Our starting design is a nanobody that sits with all three of its binding loops, the CDRs, against a DUF427 domain-containing protein from Methanosarcinaceae.

Here is the nanobody: QLQLVESGGGLVQPGGSLRLSCAASGFTFSKRAMAWVRQPHGKGLEYIATIYVEPDDTWYSDSVKGRFTISRDNAKNTLYLQMNSLKPEDTAMYYCARLRREGPSYYLFYKGQGTQVTVSS

And here is its target: MCNVRLSWKIKWNNALLGKTKDFVFLDRIKYFLRDDLNMEYLKENDHHTTDDRGQIKYYDIVVDGKVYKNGAWSYMDYQTYSKDYSNYIAFDEDVYMST

Predicted complex (target, then binder):
Amino acid sequence: MCNVRLSWKIKWNNALLGKTKDFVFLDRIKYFLRDDLNMEYLKENDHHTTDDRGQIKYYDIVVDGKVYKNGAWSYMDYQTYSKDYSNYIAFDEDVYMST
Amino acid sequence: QLQLVESGGGLVQPGGSLRLSCAASGFTFSKRAMAWVRQPHGKGLEYIATIYVEPDDTWYSDSVKGRFTISRDNAKNTLYLQMNSLKPEDTAMYYCARLRREGPSYYLFYKGQGTQVTVSS
């Protein structure tokens, strides 16, 4: 029996934003460790929102002069027993994801 | 251009049933969360049912849970609402809505012109 976990590829505007086997689900959304991502494409902006888990910071995705405004986000200070979600990044629904 | 066109509304007696349809165009229907919202005359919008991208991933308000069923046919770009056991308080304009995310939260991005449902004894 083969126990191969497939890598998720995250792409926008022909750039690979990350490739990793690992993610966590939170309310229907995949979150990826920032250490597994090509953070040079992500530019933190001034936009913040707040929900029941706390403050959320946003990133623009910038590739070859094109900008996906608010294309990624992270909780600023949300932790569970086993995970610090502030180290994880999620992507907006027009960012491509596949195995 | 984005369009949502509702149909199937009408006058029905209490306890009756109706099926609403929403024809969608101008976006990739299968990749978007969709909702039905309603507005009783003189009142605000109420979200009543949401269907997400993954199969069988739905939400219902307490006011309609067990009576209404949201569904979608991605091959036909069509959203449905089956309404059973209708009550006078279900009388409202019913709108098909496309949702978008901002971060982890969904918001109403676009709604159609609506279809009137009137439940009268």

We count residues straight along each chain, without an antibody numbering scheme. From CDR1, R32 rests on target E93 and forms a salt bridge with target D94. From CDR2, Y52 and D57 meet target R28. In CDR3, R100 pairs with target D92, R101 lies against target I29, and E102 hydrogen-bonds to target H47. Further along that loop, the backbone of G103 hydrogen-bonds to target Y58, and P104 nestles against target I56 and W73. Every structure and every shift in binding here comes from prediction, not experiment.

Each mutant is built on the best design so far, the incumbent, and judged against it.

We begin with R101H, which the model finds about as likely to bind as the starting design. Histidine keeps the arginine's contact with target I29 and adds target W73 and D92, while binder R100 and P104 pick up target E93 and Y75, respectively. The extra contacts bring no clear advantage, so R101 stays.

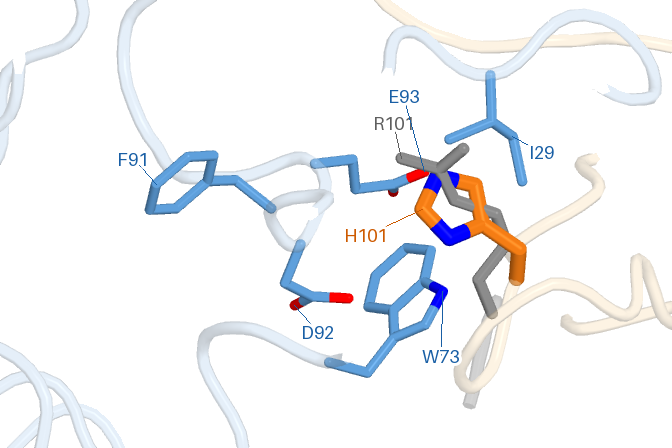
R101H, with the old side chain in gray, the new one in orange, and target I29, W73, F91, D92 and E93 in blue. The close-ups each come from a single predicted structure, whose polar contacts are dashed; some don't hold up in repeat predictions, and the text doesn't count them.

Next comes P104R, and by the model it is far less likely to bind. Proline sat against target I56 and W73; with arginine, the nanobody cannot be placed reliably. A long, charged side chain may be a poor substitute for a compact ring on that hydrophobic surface.

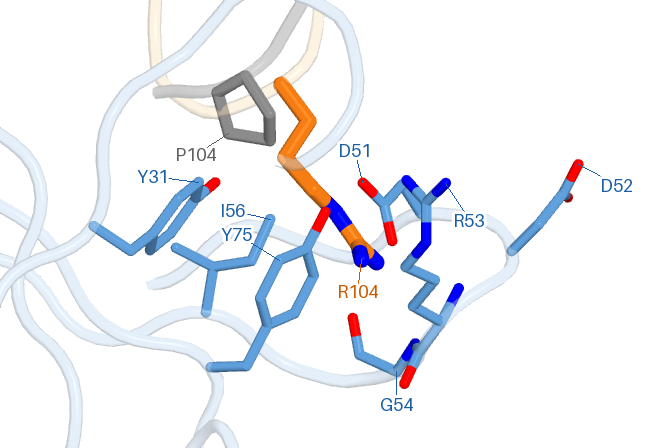
P104R, overlaid on the earlier design's pose, near target Y31, D51, I56 and Y75.

P104M, at the same position, also makes binding much less likely in the model. Methionine is hydrophobic, yet again no dependable pose emerges. So greasiness alone seems insufficient, and proline's shape or its restraint on the backbone may be what counts.

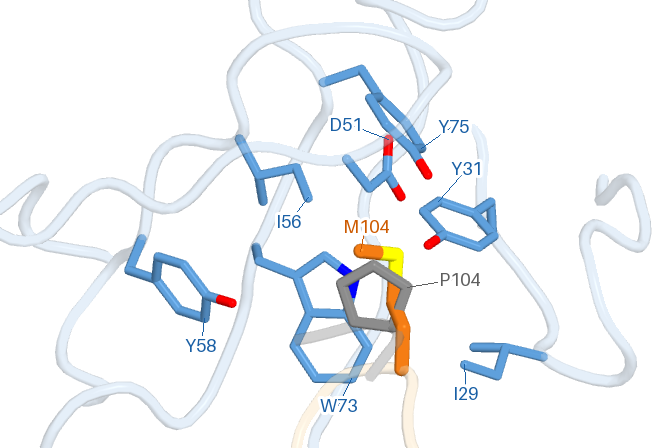
P104M among target I29, I56, Y58, W73 and Y75.

In CDR2, Y52F leaves the predicted likelihood of binding essentially unchanged. Phenylalanine leans on target R28 just as tyrosine did, which suggests that the hydroxyl contributes little. With nothing gained, we keep Y52.

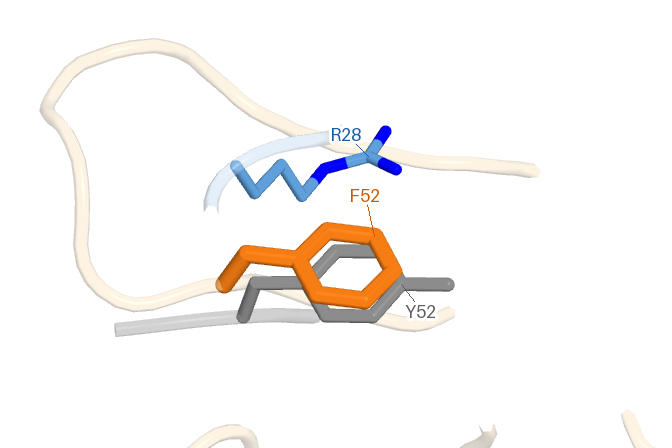
Y52F beside target R28.

Back in CDR3, the E102Y mutant is more likely to bind, by the model. The glutamate's hydrogen bond to target H47 goes, and tyrosine only grazes target D92. Its neighbors, though, engage further: R100 and R101 both settle against target E93, and the backbone of R101 hydrogen-bonds to it. Perhaps tyrosine helps seat the loop, with less negative charge facing the target's acids. This mutant becomes the incumbent.

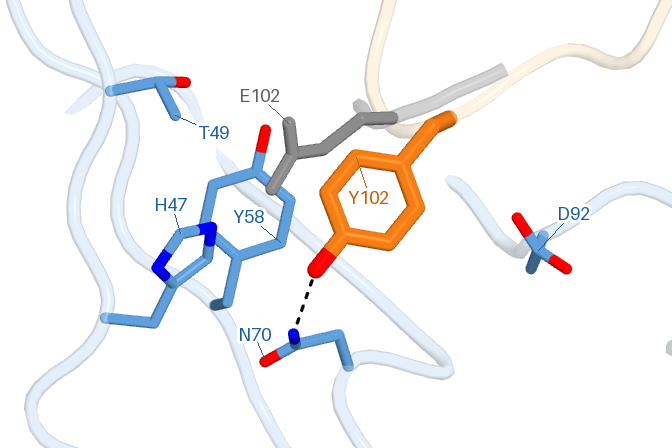
E102Y with target H47, T49, Y58, N70 and D92.

On that background we try L99Y, which is predicted to be far less likely to bind. Leucine and tyrosine alike only brush target E93. Elsewhere, binder R98 gains a salt bridge to E93, but binder R101 loses its packing there, as does binder D57 on target R28. The larger ring may disturb the base of CDR3 and shift the interface from a distance.

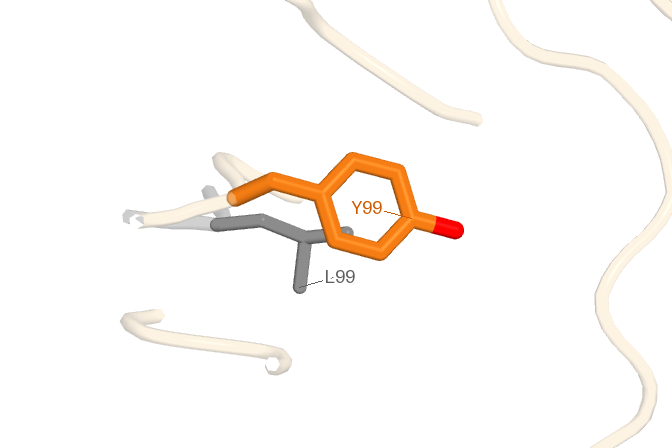
L99Y, with no target residue near enough to be drawn.

With G103R, the model makes binding much less likely. In the incumbent, this CDR3 glycine lightly touches target I29, Y58, W73 and D92, while the mutant has no trustworthy pose. There may simply be no room for a long side chain.

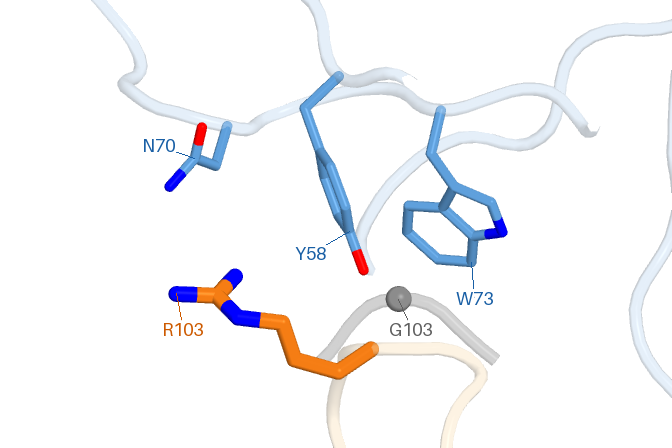
G103R near target Y58, N70 and W73.

Now take R100I: far less likely to bind, according to the model. Arginine formed salt bridges with target D92 and D94 and lay against E93 between them. Isoleucine, shorter and uncharged, manages only a glancing contact with E93. The natural inference is that this acidic target loop needs a positive partner with reach.

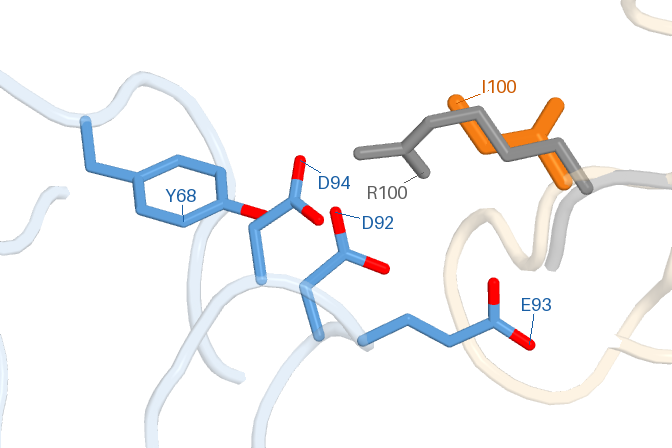
R100I with target Y68, D92, E93 and D94.

G103Y gives a mutant that the model rates much less likely to bind. An aromatic ring could in principle suit target Y58 and W73, which the glycine skims, but no convincing complex forms. The difficulty here seems to go beyond charge.

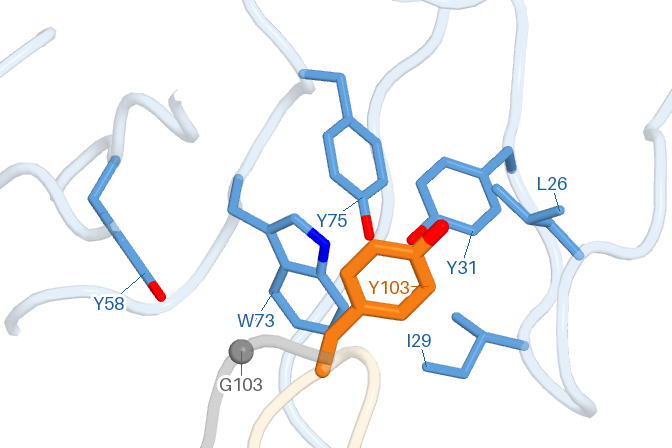
G103Y, superimposed on the earlier design's pose, among target I29, Y31, Y58 and W73.

Returning to CDR2, Y52R is less likely to bind, by the model. Tyrosine rested on target R28. Arginine turns instead to target D27, making a salt bridge and a hydrogen bond to its backbone, and binder D56 gains a salt bridge with R28. These polar links apparently do not make up for the ring, which phenylalanine preserved.

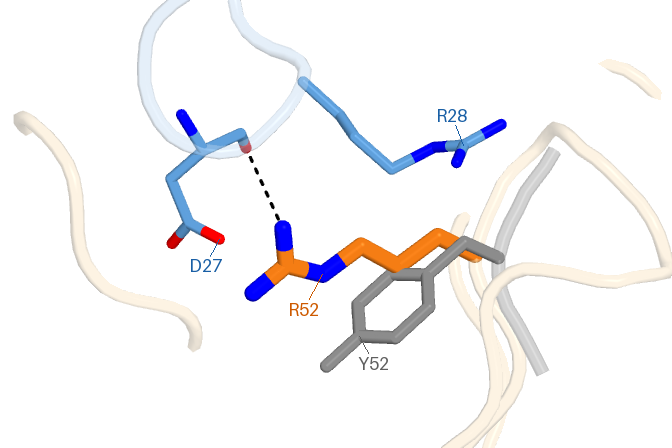
Y52R beside target D27 and R28.

In the same loop, D57Q lowers the modelled likelihood of binding. Glutamine still lies against target R28, but being neutral it cannot keep the aspartate's salt bridge. Binder R100 also loses its bridge to target D94, so the cost may be spread across the interface.

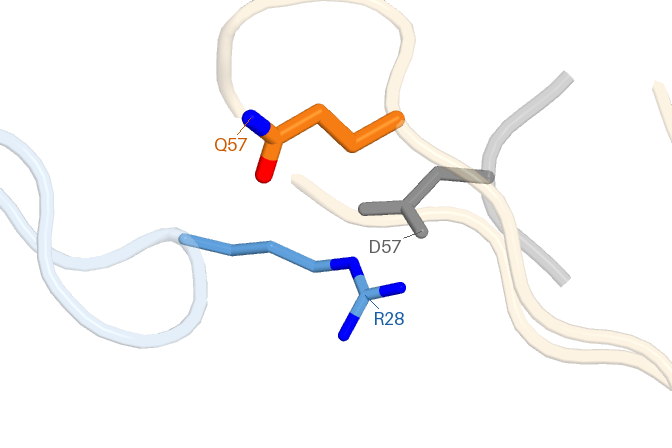
D57Q next to target R28.

We revisit CDR3 with Y102K, and the model finds it less likely to bind. A faint contact with target D92 gives way to a faint one with target Y58, and binder R98 gains a salt bridge to target E93. These contacts do not explain the decline, but having target acids nearby evidently does not guarantee that a positive charge will help.

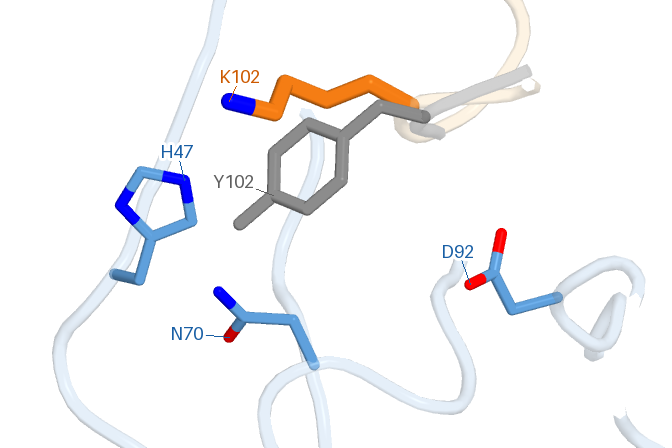
Y102K with target H47, N70 and D92.

For G103W, binding is predicted to be far less likely. Where glycine fitted close to target Y58 and W73, tryptophan leaves the nanobody without a reliable placement, as arginine and tyrosine did. The loop probably needs glycine's small size or its backbone freedom, although only large replacements have been tried.

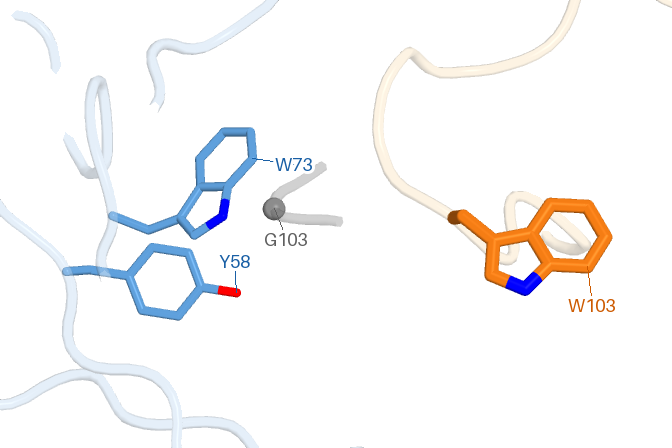
G103W, laid over the earlier design's pose, near target Y58 and W73.

Y102R comes out of the model less likely to bind than the incumbent. Like lysine, arginine trades a slight touch on target D92 for one on target Y58, and this time the backbone of binder R101 loses its hydrogen bond to target E93. Tyrosine has outdone glutamate, lysine and arginine, suggesting that this position prefers a neutral or aromatic side chain to either charge.

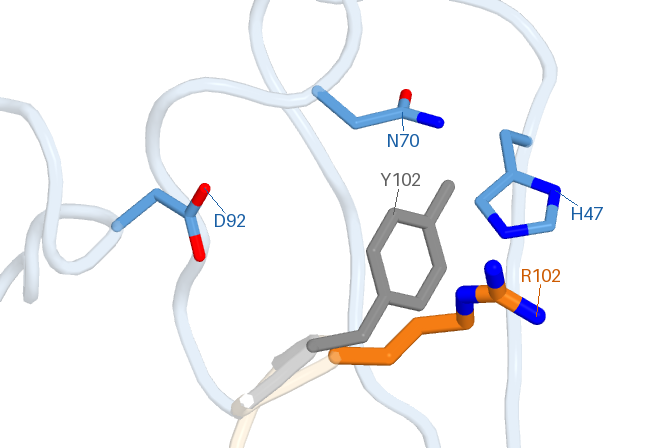
Y102R near target H47, N70 and D92.

Consider D57E, which by the model is less likely to bind. Glutamate keeps both the packing and the salt bridge with target R28, so the local contacts offer no explanation, though binder R101 no longer rests on target E93. Glutamate and glutamine are each one carbon longer than aspartate, and that length may nudge the nanobody out of position.

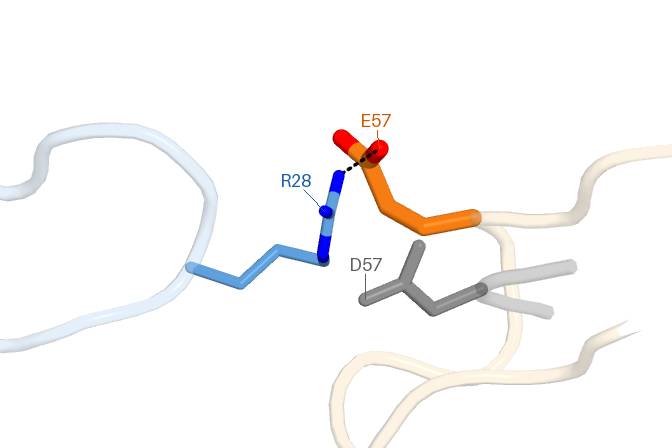
D57E beside target R28.

Over in CDR1, R32A makes the nanobody far less likely to bind in the prediction. The salt bridge to target D94 disappears, and alanine finds no lasting contact. Binder P55 gains target F25 and R28, and binder Y102 hydrogen-bonds to target H47, but these seem poor compensation for a lost charge pair on the acidic loop.

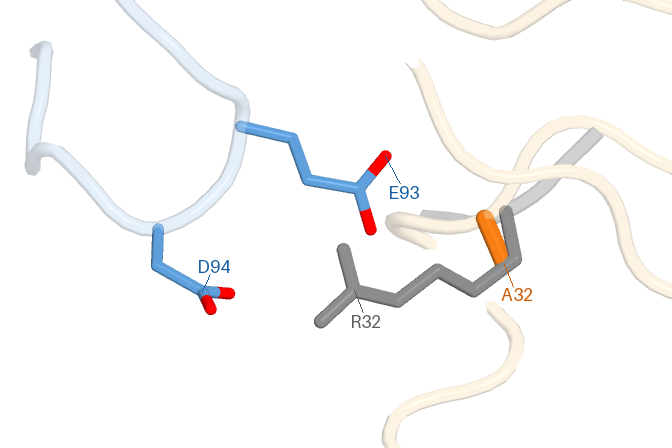
R32A with target E93 and D94.

In CDR3, R101Y makes the nanobody more likely to bind, by the model. Tyrosine keeps the arginine's packing on target I29 and E93 and its hydrogen bond to the backbone of target F91. It gives up the backbone hydrogen bond to E93 but spreads onto target W73 and D92. Elsewhere, binder R32, E54 and P55 gain target E93, W8 and F25, respectively, while binder D57 loses its packing on target R28. A broad ring with a polar tip appears well suited to this border between hydrophobic and acidic surfaces; the smaller histidine, tried on the starting design, brought no such gain. The incumbent is now R101Y+E102Y.

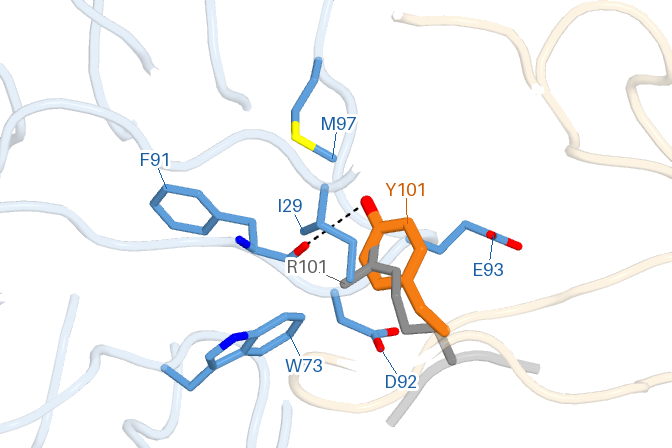
R101Y among target I29, W73, F91, D92 and E93.

From there, Y101L is much less likely to bind, the model says. Leucine holds on to target I29 and W73 and makes a backbone hydrogen bond to target E93, with which binder R100 gains a salt bridge. But the tyrosine's packing on target D92 and E93 is gone, along with its hydrogen bond to target F91, and binder Y106 loses a hydrogen bond to the backbone of target R28. Covering the hydrophobic patch seems to be only part of the job.

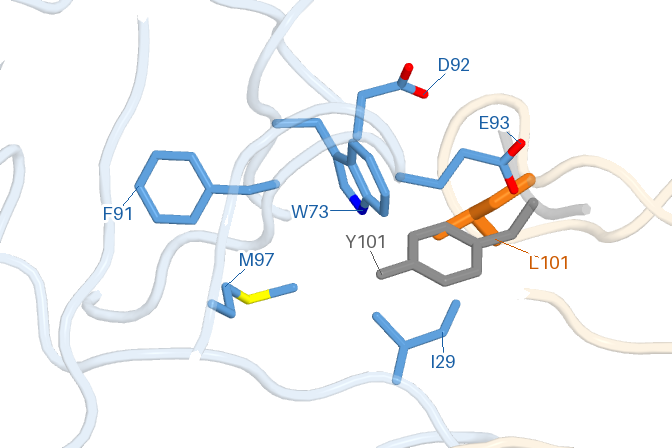
Y101L with target I29, W73, F91, D92 and E93.

At the base of CDR3, R98N is about as likely to bind as the incumbent, by the model. Arginine had a salt bridge with target E93, and asparagine makes no persistent contact. Binder R32 also loses its packing on E93, and binder Y101 its hydrogen bond to target F91. Those interactions therefore look dispensable, which cautions us against crediting the advantage of Y101 to that hydrogen bond alone. The incumbent keeps R98.

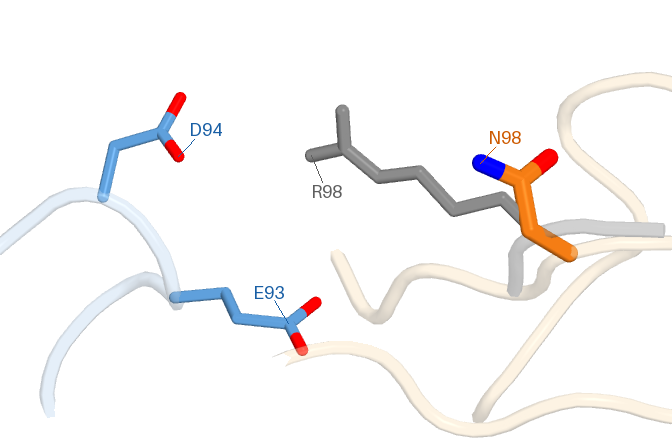
R98N beside target E93 and D94.

The best design overall is R101Y+E102Y, which has a confidently predicted interface and is, by the model, far more likely to bind than the starting design.

Here is its sequence: QLQLVESGGGLVQPGGSLRLSCAASGFTFSKRAMAWVRQPHGKGLEYIATIYVEPDDTWYSDSVKGRFTISRDNAKNTLYLQMNSLKPEDTAMYYCARLRYYGPSYYLFYKGQGTQVTVSS

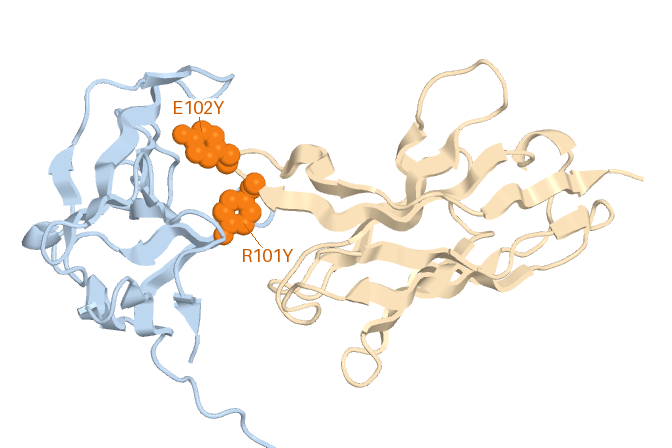
The whole final complex, with the target in pale blue, the binder in pale orange, and the side chains changed by R101Y+E102Y as orange spheres.

So what does this target want from a binder? At its acidic loop, D92 to D94, the predictions favor arginines at binder positions 32 and 100. Replacing either with a nonpolar residue is very costly, whereas the salt bridge from binder R98 can be spared. At binder position 101 they favor tyrosine, whose ring spans from target I29 and W73 to that same acidic loop, and leucine is no substitute. They also favor tyrosine at 102 over the charged residues tried, perhaps for how it seats its neighbors.

Around target R28, the predictions favor an aromatic ring at binder position 52, either tyrosine or phenylalanine, and the short, negative aspartate at 57. Binder E54, P55 and Y106 complete this side of the modelled interface, though no mutation tests them.

The things to avoid, by these predictions, are a positive charge at binder position 52 or 102, a longer side chain at 57, and extra bulk where CDR3 seems to depend on its shape. Keep leucine at 99, glycine at 103 and proline at 104, even though the leucine and glycine scarcely touch the target.